The starting design was an 88-residue minibinder set against the HMA domain of mercuric reductase from Bacillus cereus.

Target sequence: KKYRLNVEGMTCTGCEEHIAVALENAGAKGIEVDFRRGEALFELPYDVDIDIAKTAITDAQYQPG

Starting design: SLRADFESFLRTLESLERESPSERAREIVEEAIRDGQHFIGMIMKQVIAKNAKNGGAKSDAAVMAEIESMSRQGMRKIIKKVRRRIAQ

Modelled complex:
Amino acid sequence: KKYRLNVEGMTCTGCEEHIAVALENAGAKGIEVDFRRGEALFELPYDVDIDIAKTAITDAQYQPG
Amino acid sequence: SLRADFESFLRTLESLERESPSERAREIVEEAIRDGQHFIGMIMKQVIAKNAKNGGAKSDAAVMAEIESMSRQGMRKIIKKVRRRIAQ
Repeated sequence: KKYRLNVEGMTCTGCEEHIAVALENAGAKGIEVDFRRGEALFELPYDVDIDIAKTAITDAQYQPG
Repeated sequence: SLRADFESFLRTLESLERESPSERAREIVEEAIRDGQHFIGMIMKQVIAKNAKNGGAKSDAAVMAEIESMSRQGMRKIIKKVRRRIAQ
């Protein structure tokens, strides 16, 4: 299942890599993060709840939408 | 160690720049170095804050191992992105 999620708190391209690592560790694939747009695009398996990805982003100290 | 991992990251980026030297490749590599430094700082902050929130359950060694693991993961992503961008 494909998702587009707003993410607040990104200030540079280094933040993109931080969120990408967090999402990958939550099971996401096809990850694209854009700090200028404040958004993350990714895919999750259908048996993985979007809340798992949101928690991973919060643990990295960003705010998911 | 984290220092050794970052030095290896720098050597890898310099090698990629040398394979196709140009002002564009230099700029891509310089940005990647700054991204790597910032990324490591954010990972350290995340792991340390999480352990403190959990009452310091993890030993110092376990905290450092987690930082090193996540740092390597992110530096690999940065290297892959640089390799792609220079090849374009």

Two binder helices formed the interface. Helix 2, from D35 to Q46, lay along the target's C12 to V21 stretch and reached its D59, A60 and Q61. Helix 3 presented Q73 to target V21 and N25, while its K77 and K81 paired with target glutamates. All structures and outcomes described here were computed, and none was tested by experiment.

## Round 1: K77L

Given K77L, binding was expected to improve, and the variant became the parent sequence. Binder K77, on helix 3, had rested against target A20 and V21 and formed a salt bridge with E24. Leucine gave up the bridge and only grazed target E17, A20 and V21. A nonpolar side chain may have suited this small hydrophobic patch, although such light contacts hardly explained the gain.

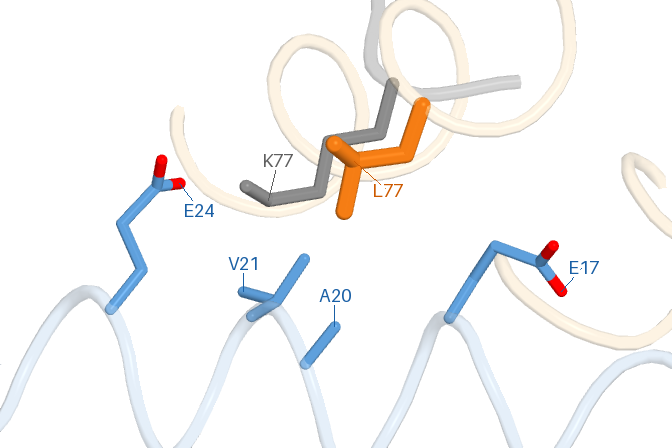
K77L beside target E17, A20, V21 and E24, with the old side chain gray, the new one orange and target residues blue. Here and below, any dashes link polar atoms that lie close in one sampled model; some don't hold up in repeat predictions, and the text doesn't count them.

## Round 2: Q73K+R76Y

Had Q73K+R76Y been made, binding would probably have been compromised, according to the prediction. In the parent sequence, Q73 hydrogen-bonded to target E24 and N25, and R76 formed a salt bridge with E24. Lysine kept the bond to N25 but merely touched E24, while tyrosine found no lasting partner. The loss of polar bonds to E24 was a plausible cause, though neither replacement could be blamed alone.

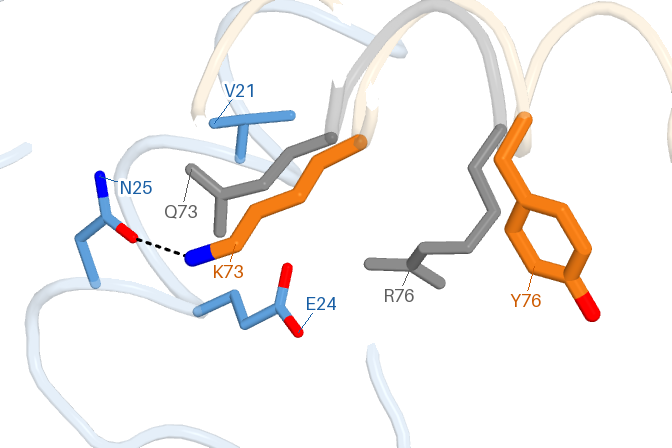
Q73K+R76Y beside target V21, E24 and N25.

## Round 3: M70R

With M70R, the binder was predicted to hold the target far less avidly. Binder M70, on helix 3, had leaned on target V21, and the arginine variant could not be placed reliably. A charged group was probably a poor match for that nonpolar contact.

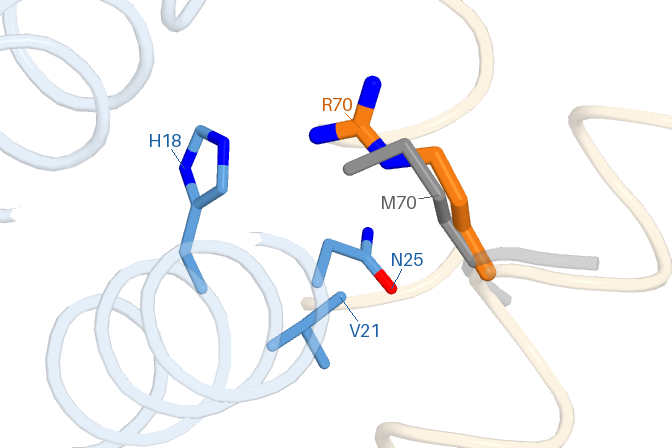
M70R near target H18, V21 and N25.

## Round 4: M70E+Q73P

In mutant M70E+Q73P, predicted binding was greatly diminished. Both original residues had touched target V21, with Q73 also bonding to E24 and N25, and no dependable arrangement emerged without them. Glutamate brought charge to a nonpolar contact and proline tends to break helices, so either could have been responsible.

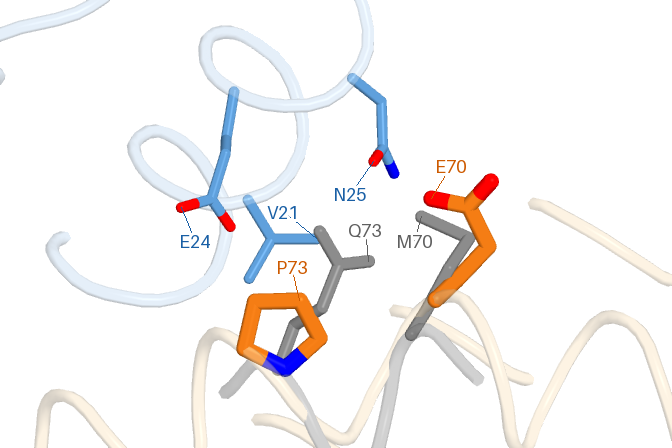
M70E+Q73P laid onto the earlier design's pose, near target V21, E24 and N25.

## Round 5: Q73W

Q73W was flagged in the prediction as far looser than the parent sequence. Its position on the target was uncertain. The bulky indole presumably could not reproduce the glutamine amide's hydrogen bonds to target E24 and N25.

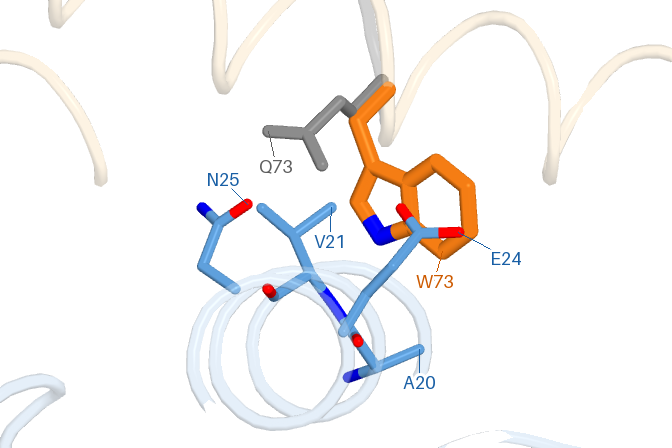
Q73W laid onto the earlier design's pose, near target A20, V21, E24 and N25.

## Round 6: L77Y

L77Y had a roughly neutral influence on computed binding, and leucine was retained. Tyrosine reached further, contacting target E16, E17, A20 and I31 and hydrogen-bonding to the V33 backbone, while binder K80 gained a bond to the I31 backbone. On helix 2, however, D35 lost its packing against target T13 and G14, as did H38 against target C12. The gains and losses may have cancelled.

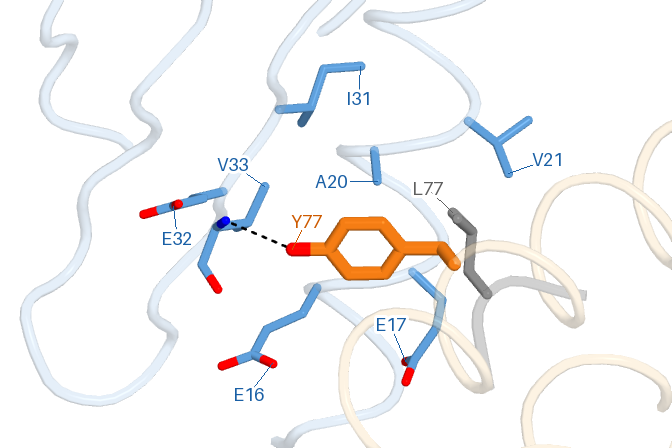
L77Y among target E16, E17, A20, I31 and V33.

## Round 7: I43S+Q46F

Given I43S+Q46F, much weaker binding was expected. On helix 2, I43 had brushed target H18, and Q46 had hydrogen-bonded to that histidine while resting on target D59 and A60. The variant had no trustworthy placement. Phenylalanine could not supply the hydrogen bond and serine offered less nonpolar surface, but their effects were not separated.

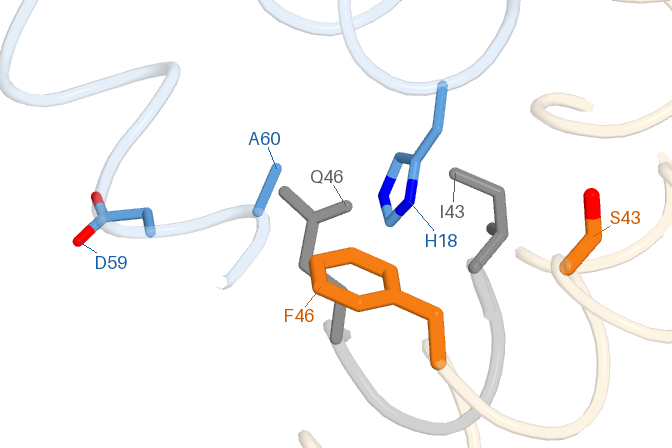
I43S+Q46F near target H18, D59 and A60.

## Round 8: R76Y+K81H

Had R76Y+K81H been adopted, predicted binding would have been severely compromised. Binder R76 had paired with target E24, and K81 with target E16 and E17. No convincing complex was obtained for the variant. Tyrosine and a mostly neutral histidine probably left helix 3 poorly matched to this acidic face.

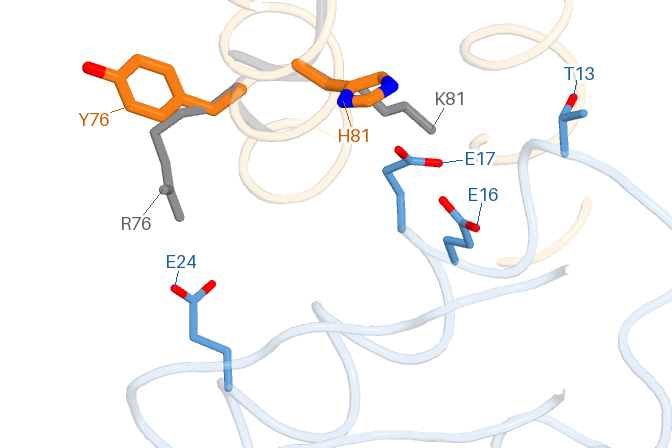
R76Y+K81H laid onto the earlier design's pose, near target E16, E17 and E24.

## Round 9: Q73R

With Q73R, the modelled binder held the target less avidly. Arginine stayed against target V21 and formed a salt bridge with E24, in place of glutamine's hydrogen bonds to E24 and N25. Together with the other replacements here, this suggested that a compact amide serving both partners was worth more than an added charge.

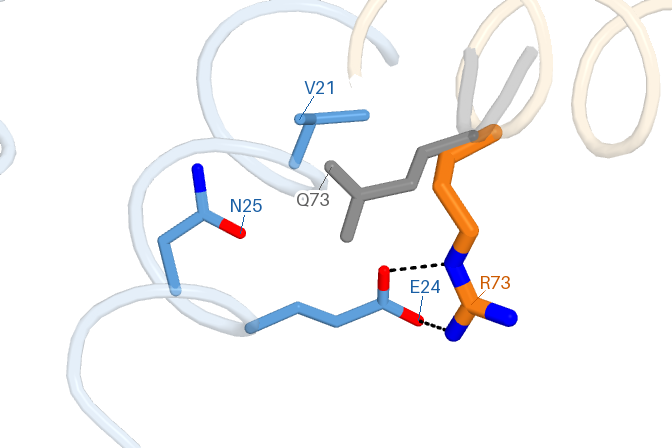
Q73R beside target V21, E24 and N25.

## Round 10: D35E+Q46L

Mutant D35E+Q46L showed sharply diminished binding in the prediction. On helix 2, D35 had hydrogen-bonded to target T13 and Q46 to target H18; the variant's contacts could not be assigned with confidence. Leucine could not make the bond to H18, and the longer glutamate may have disturbed the fit at T13 or added repulsion from nearby target E17.

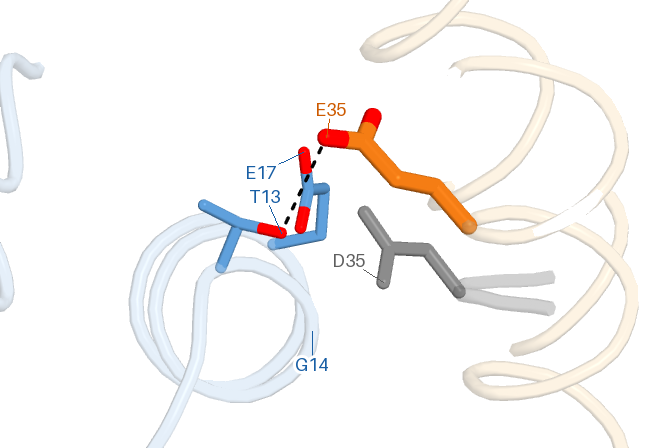
D35E near target T13, G14 and E17.

## Round 11: M70L+I78M

M70L+I78M was flagged as a likely tighter binder in the computation, and both replacements joined K77L in the parent sequence. Leucine lightly touched target V21 and N25, where M70 had packed against V21. M78 lay against target E17, as isoleucine had. Both helix 3 positions stayed nonpolar, and the contacts revealed neither why the pair helped nor which member mattered.

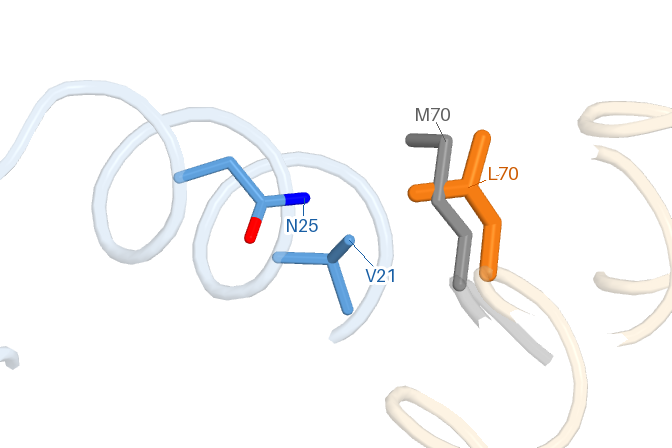
M70L beside target V21 and N25.

## Round 12: M42T+L70V

M42T+L70V within the binding region disfavored predicted binding. On helix 2, threonine kept methionine's contacts with target G14 and C15 but no longer reached H18. Valine at 70 skimmed target H18 and V21 instead of V21 and N25. Binder Q46 also lost its hydrogen bond to H18, so the shorter side chains may have shifted the interface unfavorably despite some new packing.

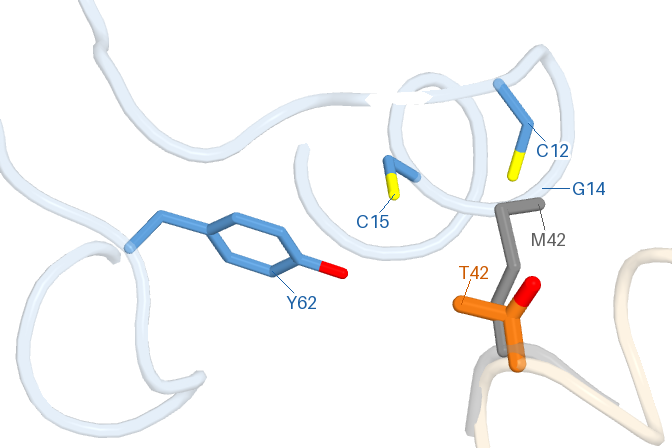
M42T, with the old binder laid onto the new pose, near target C12, G14, C15 and Y62.

## Round 13: Q46A

Given Q46A, binding was expected to fall steeply. Alanine touched target A60 and Q61 but could not hydrogen-bond to H18. Binder M42 also lost contact with H18, and Q73 its bond to target E24. This single replacement pointed to glutamine as an anchor, consistent with the paired variants containing Q46F and Q46L.

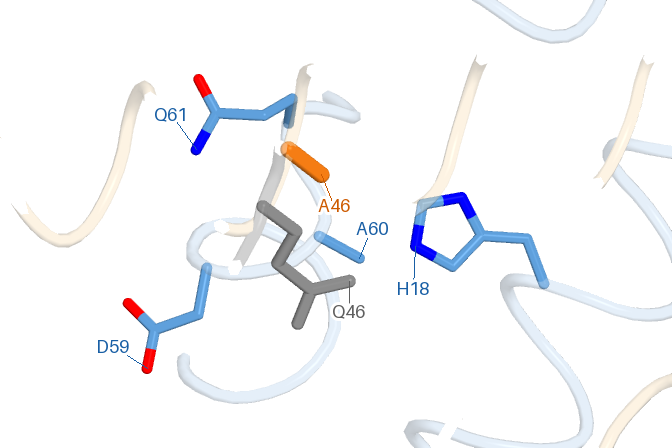
Q46A beside target H18, D59, A60 and Q61.

## Round 14: L77V

Had L77V been made, binding was predicted to suffer badly. Binder L77 by then rested on target A20, whereas the valine variant settled into no reliable position. Valine is shorter and less suited to a helix than lysine, leucine or tyrosine, which might account for the difference.

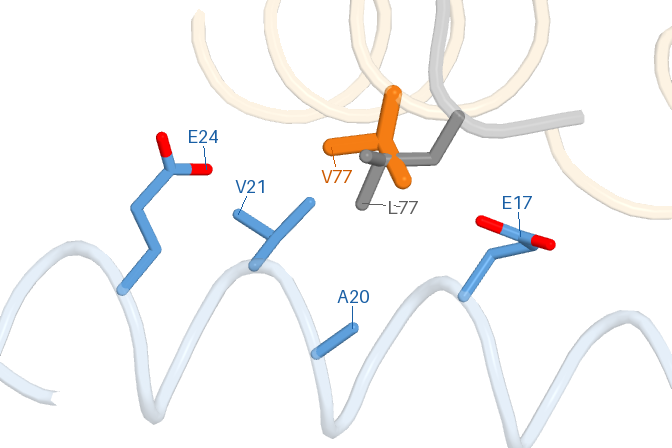
L77V near target E17, A20, V21 and E24.

## Round 15: F39M

With F39M, the binder was predicted to bind far more avidly, and the replacement entered the parent sequence. On helix 2, phenylalanine had covered target E17, H18 and V21; methionine kept the first two and exchanged V21 for G14. Binder D35 gained a hydrogen bond to the target's T13 backbone, and binder I43 closed against H18, although some other packing was lost. The slimmer, flexible side chain may have let the helix seat better near the glycine.

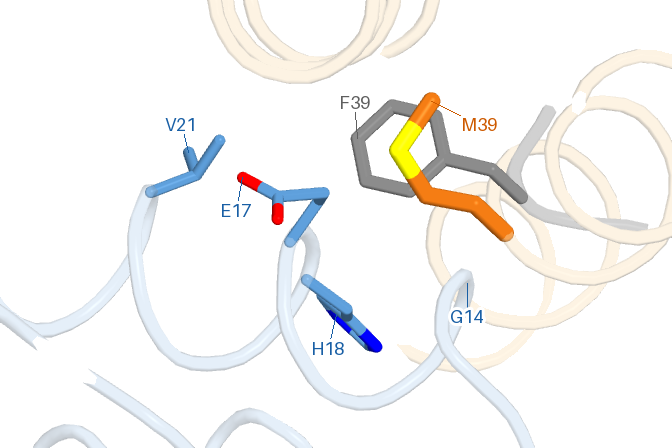
F39M beside target G14, E17, H18 and V21.

## Round 16: H38L

H38L, on helix 2, disfavored modelled binding, and histidine was retained. Both side chains lay against target C12, and binder M42 even gained contacts with target G14 and C15. The contacts did not account for the decline.

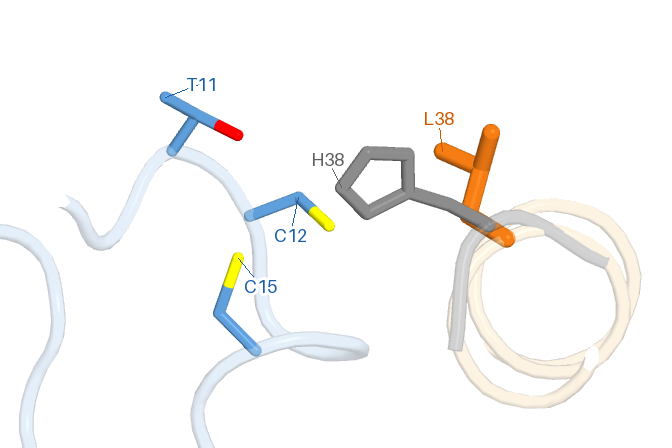
H38L beside target T11, C12 and C15.

## What the predictions favored

The best design carried F39M+M70L+K77L+I78M. It ranked far above the start, with a confidently predicted interface.

Final design: SLRADFESFLRTLESLERESPSERAREIVEEAIRDGQHMIGMIMKQVIAKNAKNGGAKSDAAVMAEIESLSRQGMRLMIKKVRRRIAQ

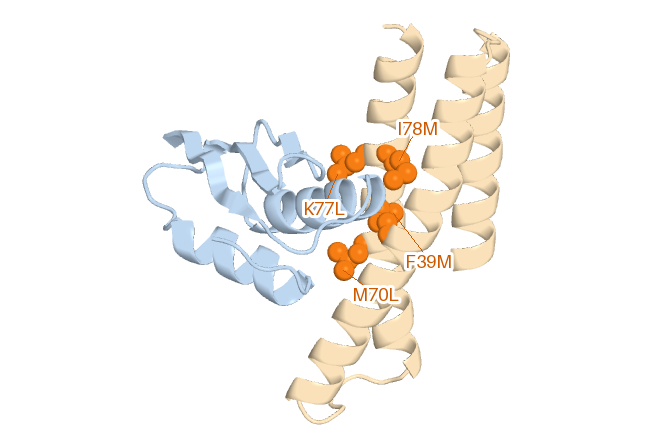
The final complex, with the target pale blue, the binder pale orange and side chains that differ from the start as orange spheres.

On helix 2, the predictions favored glutamine at 46, bonded to target H18, and flexible methionine over phenylalanine at 39, beside target G14. Histidine was preferred to leucine at 38. The best design also kept D35 bonded to target T13, and nonpolar M42 and I43 against H18, though these were varied only in pairs.

On helix 3, they favored glutamine at 73 for target E24 and N25, nonpolar leucine and methionine at 70 and 78, and leucine or tyrosine at 77. Positive charges at 76 and 81 appeared to suit the target's glutamates, again on evidence from paired replacements. The changes to avoid were charge at 70, valine at 77, bulky or basic residues at 73, and loss of the glutamine at 46.